# Substitutions in a minibinder against an MmcB-related protein

The target is the DNA repair protein MmcB-related protein from Alphaproteobacteria, possibly a single domain of it.

Target sequence: MTNDFCPVPVPVAARITAGVCRYFGALNWATLTEFRLANHRRADVCALDPKGRIVIVEVKSGPADFRSDGKWQDYAPYCDGFAFAVAPEFPLALLPEDVGVLVTDGWETRLLRPWTDTPLHPSRRKAVTLSFARVAAQRLGAV

Starting binder: QKLKEKNAYLLVTDKKGNQVFIKLTLIDGKLVKVDVKPKKNFTPKQIEQGTKQFIKEYPEEVQ

A model of the two together, with the target as the first chain:
């Protein structure tokens, strides 16, 4: 068989991540995955809108993936809003009530609950935006 | 008795590096729907070939 294709399965977390990026892309936000912050944490998705608003999204592929250790709270100083992204079958009661929630199978994505907008200080916004731009340029150059 | 619905998700990459995500919907083991994103860069024949190869190589994903 002369096959020019390489079909492979898409893991659940990657599928959710793709759905999140498409959701924000349709809204004219830029996204980066695996975005490292100054506190050395790595956000699953960082979204940046045209006016400099920053939203961080953490992907939870299942209940075993969720942790109550508070690590997601380390992102609050680096974003205007925070959300979890989960599959449709995820038990929503496990999620904190004060964060945004995106539900996606990777194909269709909806904002089930909006995040609370907590504006960043201008100096922090500038630093995160600069890091975003530098990371994006570096990834494009590494091709 | 309820019909068994199963979704499978695959990524197809061609030799030029073009990619398409494919969602397969199966009911009682039969493929009933194929959704693609993006809807360009791959012909219907290429989608069909990639799907058939995926089912053959990863039967556990579609059971």
């Amino acid at each position: 068989m002369t096959n020019d294709f390489c079909p492979v399965p898409v893991p659940v977390a990657a599928r959710i991540t793709a759905g999140v990026c498409r959701y924000f892309g349709a809204l004219n936000w830029a996204t980066l995955t695996e975005f490292r912050l100054a506190n050395h944490r790595r956000a699953d998705v960082c979204a940046l809108d045209p006016k400099g608003r920053i939203v961080i999204v953490e992907v939870k592929s299942g209940p075993a993936d969720f942790r109550s250790d508070g690590k997601w709270q380390d992102y609050a100083p680096y974003c205007d809003g925070f959300a979890f992204a989960v599959a449709p079958e995820f038990p929503l009661a496990l999620l904190p009530e004060d964060v945004g929630v995106l539900v996606t199978d990777g194909w269709e994505t909806r904002l089930l609950r909006p995040w609370t907008d907590t504006p960043l200080h201008p100096s922090r916004r500038k630093a995160v935006t600069l890091s975003f731009a530098r990371v994006a340029a570096q990834r494009l150059g590494a091709v | 008795q309820k019909l068994k619905e199963k979704n499978a998700y695959l990524l197809v990459t061609d030799k030029k590096g073009n990619q398409v995500f494919i969602k397969l919907t199966l009911i009682d083991g039969k493929l009933v729907k194929v959704d693609v994103k993006p809807k360009k860069n791959f012909t219907p024949k290429q989608i069909e070939q990639g799907t058939k190869q995926f089912i053959k190589e990863y039967p556990e994903e579609v059971q």

Every structure and outcome here is a computed prediction, and no binding has been measured.

## Val12Glu, Phe21Val, Glu61Phe

With glutamate in place of the binder's Val12, valine in place of Phe21 and phenylalanine in place of Glu61, the modelled interface deteriorates sharply. In the starting design, the incumbent for now, Val12 on the first strand packs against target Phe5 and Pro7, Phe21 on the second meets target Val10 and Trp107, and Glu61 touches target Pro9. The variant cannot be placed reliably. Putting a charge against two nonpolar rings is one plausible cause.

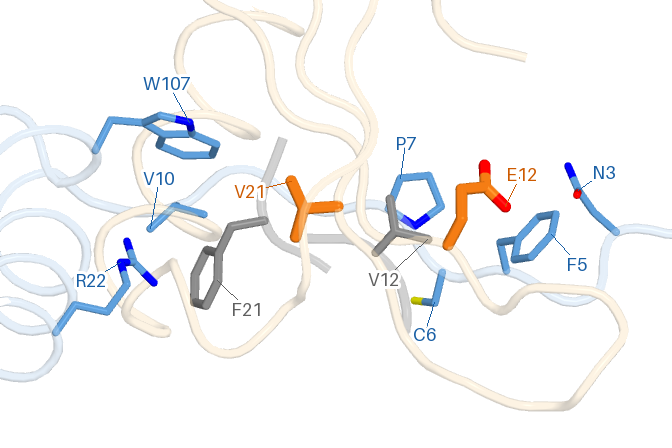
Glu12 and Val21 overlaid on the earlier pose near target Phe5, Pro7, Val10 and Trp107, with old side chains gray, new ones orange and target residues blue. Here and below, any dashes link polar atoms that lie close in one sampled model; the text goes by what most predictions agree on, which may be fewer bonds.

## Tyr9Pro, Gln53Met, Glu57Val

Proline in place of Tyr9, methionine in place of Gln53 and valine in place of Glu57 make the modelled interface deteriorate severely, leaving no dependable pose. Tyr9 normally pairs its backbone with target Val10 and rests against target Arg15 and Trp107. Proline lacks an amide hydrogen and suits strand pairing poorly. However, helical Gln53, which hydrogen-bonds to target Asn3, is replaced too.

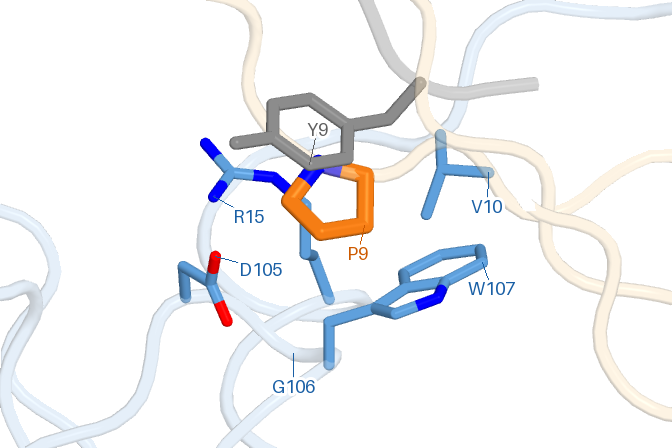
Pro9 overlaid on the earlier pose, beside target Val10, Arg15 and Trp107.

## Leu11Ile, Asn18His, Lys37Arg

Given isoleucine in place of Leu11, histidine in place of Asn18 and arginine in place of Lys37, the modelled interface improves. Ile11 keeps the backbone hydrogen bond to target Val8 and adds packing against target Val8 and Val10; its branched side chain also suits a strand. Arg37, on the third strand, still lies against target Arg22 and Trp107, despite sharing the former's charge. Position 18 has no steady contact either way.

Elsewhere, Tyr9 gains packing on target Val10, while Phe21 loosens from that residue and Phe42 from target Phe5. Ile11 offers the simplest explanation, though it is not isolated. All three substitutions carry forward in the new incumbent.

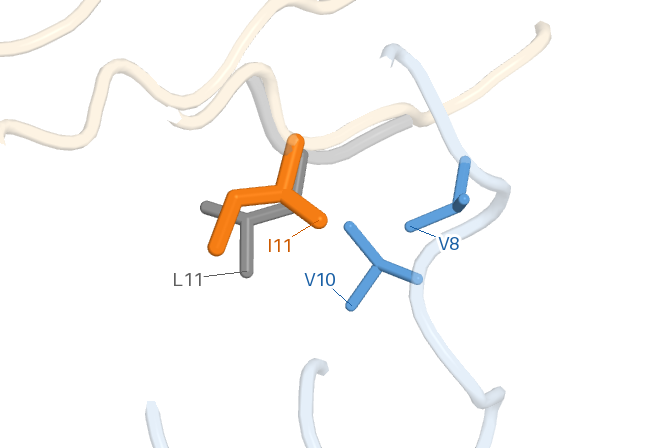
Isoleucine in place of Leu11, with target Val8 and Val10.

## Tyr9Trp, Leu10Tyr, Phe54His

The modelled interface deteriorates greatly with tryptophan in place of Tyr9, tyrosine in place of Leu10 and histidine in place of Phe54. In the incumbent, Tyr9 hydrogen-bonds to target Asp105, and helical Phe54 covers target Pro7, Val8 and Pro9, a stretch Leu10 only grazes. No credible pose emerges, perhaps because tryptophan lacks tyrosine's hydroxyl or histidine is too polar for that stretch.

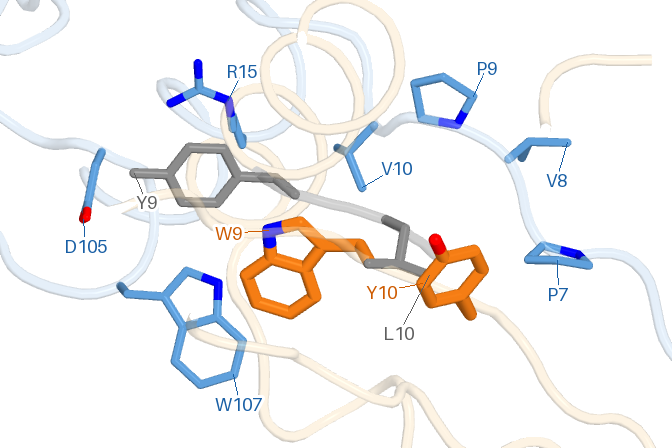
Trp9 and Tyr10 overlaid on the earlier pose, near target Pro7 through Val10, Arg15, Asp105 and Trp107.

## Asp14Glu, Lys15His, Gln49Phe

This variant has glutamate in place of Asp14, histidine in place of Lys15 and phenylalanine in place of Gln49, and its modelled interface deteriorates markedly. Asp14 and Gln49 only brush the target, but Lys15, in a loop, holds target Asp4 through a backbone hydrogen bond and a salt bridge. A mostly neutral histidine would weaken that charge pairing, which may explain why the pose becomes uncertain.

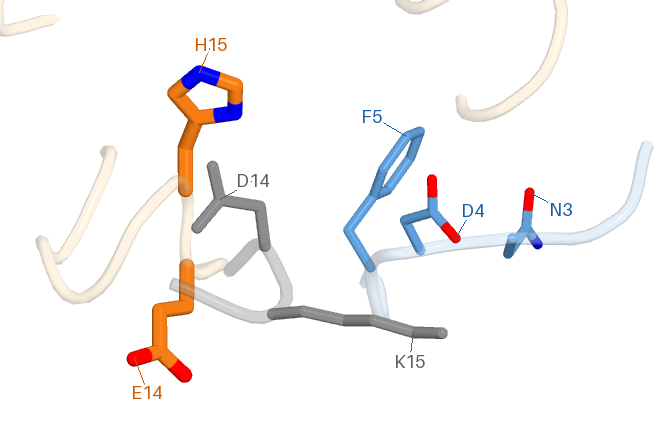
His15 and Glu14 overlaid on the earlier pose, beside target Asn3, Asp4 and Phe5.

## Lys23Phe, Gln53Leu

With phenylalanine in place of Lys23 and leucine in place of Gln53, the modelled interface deteriorates steeply. Lys23, on the second strand, packs against target Trp107 and forms a salt bridge with target Asp105, while Gln53 rests on target Pro7. Phenylalanine could supply packing but not the charge. With no trustworthy pose, that explanation remains tentative.

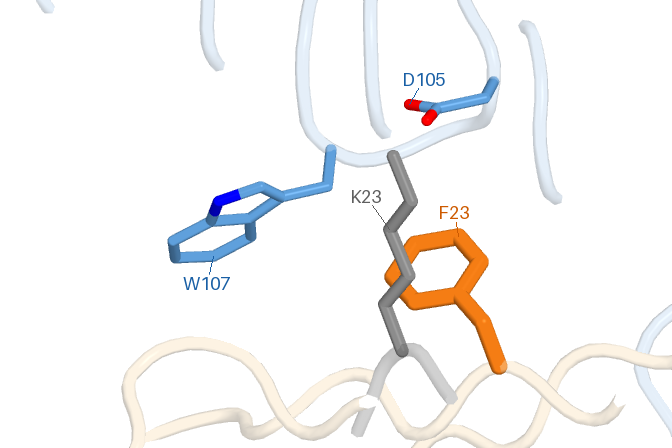
Phenylalanine in place of Lys23, with target Asp105 and Trp107.

## Val12Leu, Gly50Val, Phe54Trp

Leucine in place of Val12, valine in place of Gly50 and tryptophan in place of Phe54 cause the modelled interface to deteriorate badly. The original residues all border target Pro7, with helical Gly50 only just reaching it and target Phe5. Each replacement is larger, so crowding could be why the variant finds no convincing position.

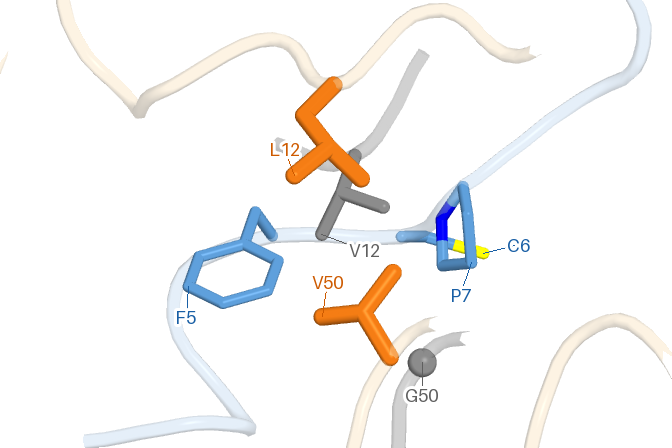
Leu12 and Val50, with target Phe5, Cys6 and Pro7.

## Asp35Ser, Gln53Pro, Glu57Pro

When the binder carries serine in place of Asp35 and proline in place of both Gln53 and Glu57, the modelled interface deteriorates drastically and the pose is unresolved. In the incumbent, Asp35 on the third strand touches target Trp107, and the other two lie by target Pro7. Prolines a turn apart probably disrupt the helix that also presents Phe54.

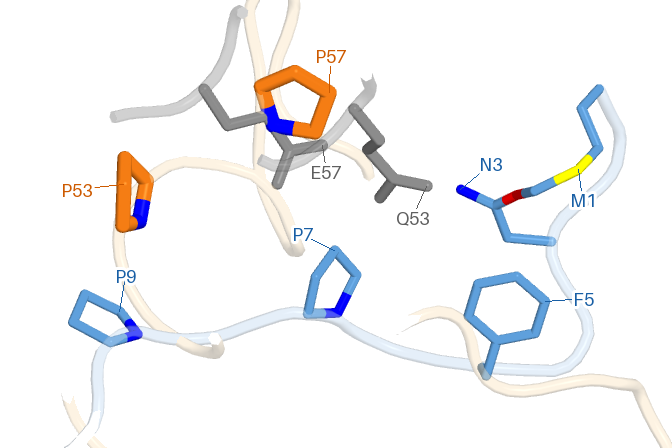
Pro53 and Pro57 overlaid on the earlier pose, near target Asn3, Phe5, Pro7 and Pro9.

## Leu10Phe, Arg37Glu, Gln53Ser

With phenylalanine in place of Leu10, glutamate in place of Arg37 and serine in place of Gln53, the modelled interface deteriorates substantially. Phe10 gains packing on target Pro7, and Ser53 keeps it. Glu37, however, loses target Arg22 and scarcely reaches target Trp107. Asp35 also leaves that tryptophan, and Phe54 leaves target Val8. An opposite charge looks attractive beside the target's arginine, but the reach of a long side chain may matter more.

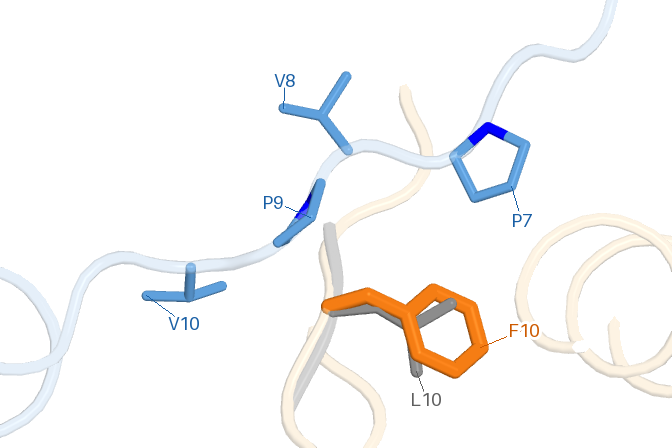
Phenylalanine in place of Leu10, with target Pro7, Val8, Pro9 and Val10.

## Gln49Leu, Phe54Trp

The modelled interface deteriorates sharply with leucine in place of Gln49 and tryptophan in place of Phe54. Gln49 merely grazes target Met1, so suspicion falls on position 54, where the bulkier ring may fit poorly over target Pro7 through Pro9. There is no reliable pose to confirm this.

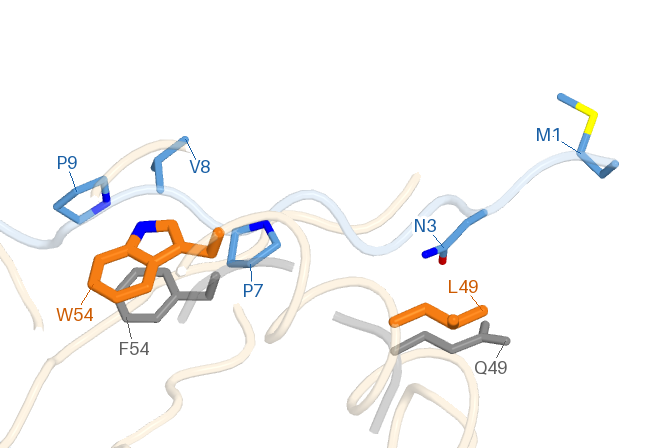
Trp54 and Leu49, with target Met1, Asn3 and Pro7 through Pro9.

## Leu3Glu, His18Lys, Phe21Tyr

With glutamate in place of Leu3, lysine in place of His18 and tyrosine in place of Phe21, the modelled interface is essentially unchanged. Positions 3 and 18 stay clear of the target. Tyr21 packs against target Trp107, which Phe21 only brushes, and Asp14 and Phe42 settle onto target Phe5, but Ile11 loses its packing on target Val8. These shifts may cancel, and the incumbent stays.

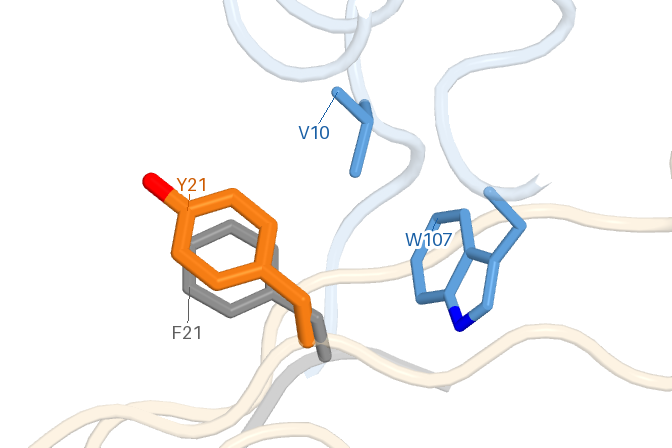
Tyrosine in place of Phe21, with target Val10 and Trp107.

## Tyr9Leu, Asp14Pro

Leucine in place of Tyr9 and proline in place of Asp14 make the modelled interface deteriorate heavily, with no secure placement. Leucine offers neither a ring for target Arg15 and Trp107 nor a hydroxyl for target Asp105. Proline could also distort the backbone beside Thr13, which pairs with target Cys6 in the starting design.

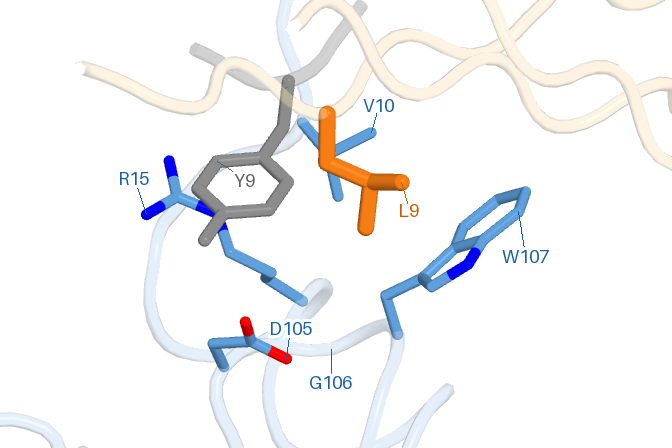
Leucine in place of Tyr9, with target Val10, Arg15, Asp105 and Trp107.

## Lys15His, Gln49Ile, Glu61Ile

For the variant with histidine in place of Lys15 and isoleucine in place of both Gln49 and Glu61, the modelled interface deteriorates severely. The pose is again doubtful, and the salt bridge to target Asp4 is again a suspect. Still, both His15 variants also alter Gln49, and this one changes the residue touching target Pro9.

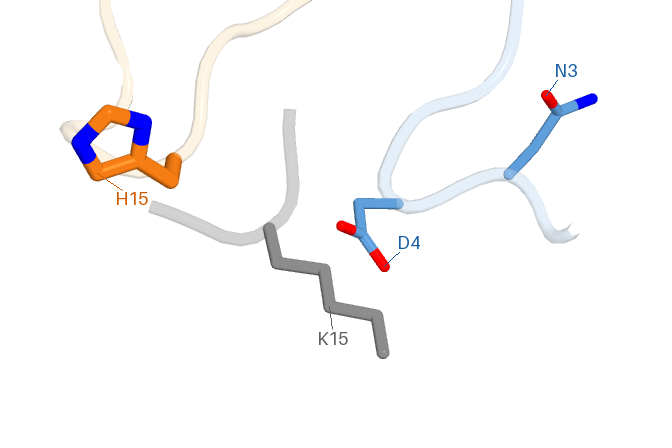
His15 overlaid on the earlier pose, beside target Asn3 and Asp4.

## Gln49Tyr, Phe54Tyr

With tyrosine in place of both Gln49 and Phe54, the modelled interface deteriorates greatly and no clear pose survives. Position 54 gains only a hydroxyl, but the nonpolar side chains of target Pro7, Val8 and Pro9 offer it no partner. The large ring at position 49 could also be responsible.

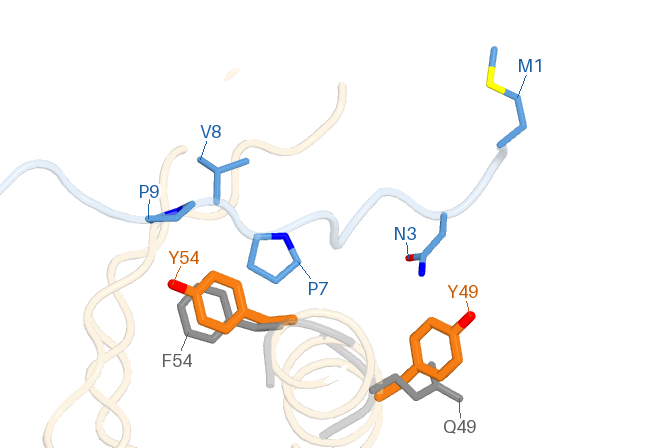
Tyr54 and Tyr49, with target Met1, Asn3 and Pro7 through Pro9.

## Tyr9Phe, Ile11Pro, Glu61Leu

The modelled interface deteriorates drastically with phenylalanine in place of Tyr9, proline in place of Ile11 and leucine in place of Glu61. Proline probably breaks the backbone pairing with target Val8, while phenylalanine lacks the hydroxyl for target Asp105. The complex is too uncertain to separate these effects from the change beside target Pro9.

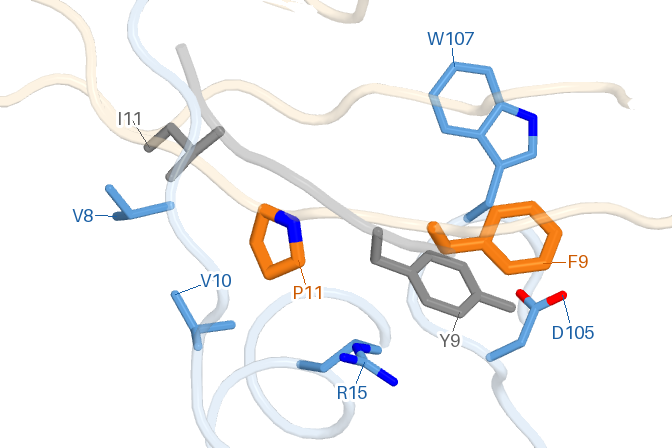
Phe9 and Pro11, with target Val8, Val10, Arg15, Asp105 and Trp107.

## Asp35Leu, Gly50Ala

With leucine in place of Asp35 and alanine in place of Gly50, the modelled interface improves greatly. Leu35 keeps the contact with target Trp107 but presents a nonpolar surface where there was a carboxylate. Ala50 packs against target Phe5, which glycine hardly reaches, and Asp14 and Phe42 now meet that ring too. Alanine also favors a helix, and its methyl may fill a gap too small for the valine tried earlier. Neither substitution is tested alone, and both carry forward in the new incumbent.

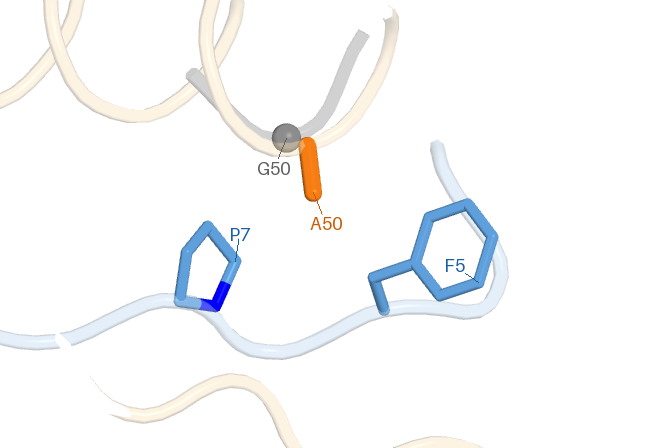
Alanine in place of Gly50, with target Phe5 and Pro7.

## Val12Leu, Lys23Ile, Leu35Val

Given leucine in place of Val12, isoleucine in place of Lys23 and valine in place of Leu35, the modelled interface deteriorates markedly. Leu12 still packs against target Phe5 and Pro7. Ile23 touches target Asp105 without a salt bridge, and neither it nor the shorter Val35 holds target Trp107. Tyr9 loses that tryptophan and its hydrogen bond to target Asp105, and Asp14 leaves target Phe5. New packing of Leu10 on target Pro7, and of Phe21 on target Arg15 and Gly106, apparently cannot compensate.

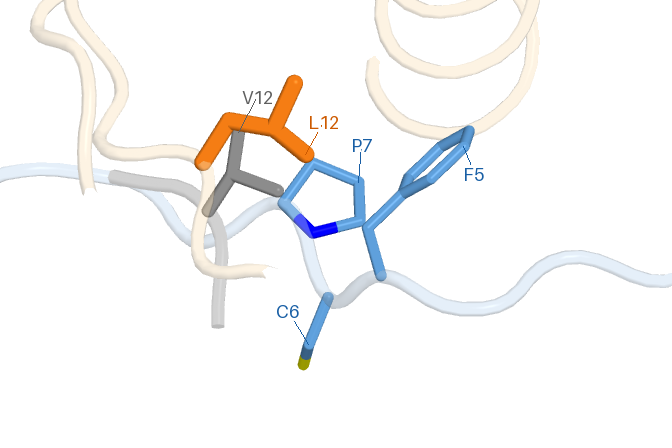
Leucine in place of Val12, with target Phe5, Cys6 and Pro7.

## Val12Pro, Ile22Phe, Phe54His

Proline in place of Val12, phenylalanine in place of Ile22 and histidine in place of Phe54 make the modelled interface deteriorate steeply, leaving the pose undetermined. Ile22 only skims target Trp107, so the likelier causes are a proline within the pairing strand and a polar ring over target Pro7 through Pro9.

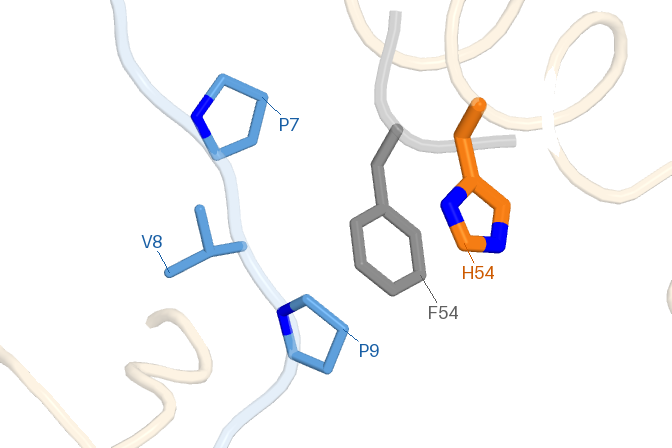
His54 overlaid on the earlier pose, beside target Pro7, Val8 and Pro9.

## The resulting design

The best design carries Ile11, His18, Leu35, Arg37 and Ala50. Its modelled interface is confidently predicted and greatly improved over the start.

Final binder: QKLKEKNAYLIVTDKKGHQVFIKLTLIDGKLVKVLVRPKKNFTPKQIEQATKQFIKEYPEEVQ

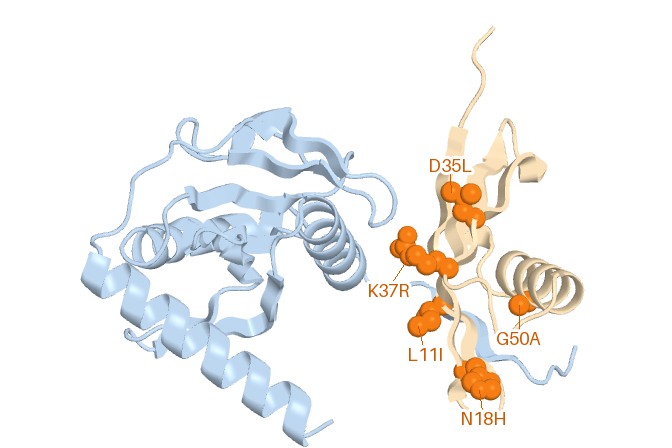
The whole final complex, with the target pale blue, the binder pale orange and side chains that differ from the start as orange spheres.

## What this target wants

The predictions favor a binder strand that pairs with the target's own, joining Tyr9, Ile11 and Thr13 to target Val10, Val8 and Cys6 through their backbones. Compact nonpolar side chains suit this region: isoleucine at 11, valine at 12 and alanine at 50, the last two against target Phe5. Phenylalanine is favored at 54 to cover target Pro7 through Pro9, flanked by Gln53, Tyr58 and Glu61.

Around target Trp107, the models favor side chains with reach. Leu35 supplies nonpolar surface, Tyr9 and Lys23 combine packing with polar bonds to target Asp105, and Arg37 packs while hydrogen-bonding to the backbone of target Gly106. Lys15 stays against target Asp4, although the final model lacks their salt bridge.

The predictions argue against proline in the pairing strand or helix, larger or more polar rings at 54, replacing Tyr9 or Lys23, and an acid at 37. Because substitutions always come in groups, these preferences are inferences from combinations.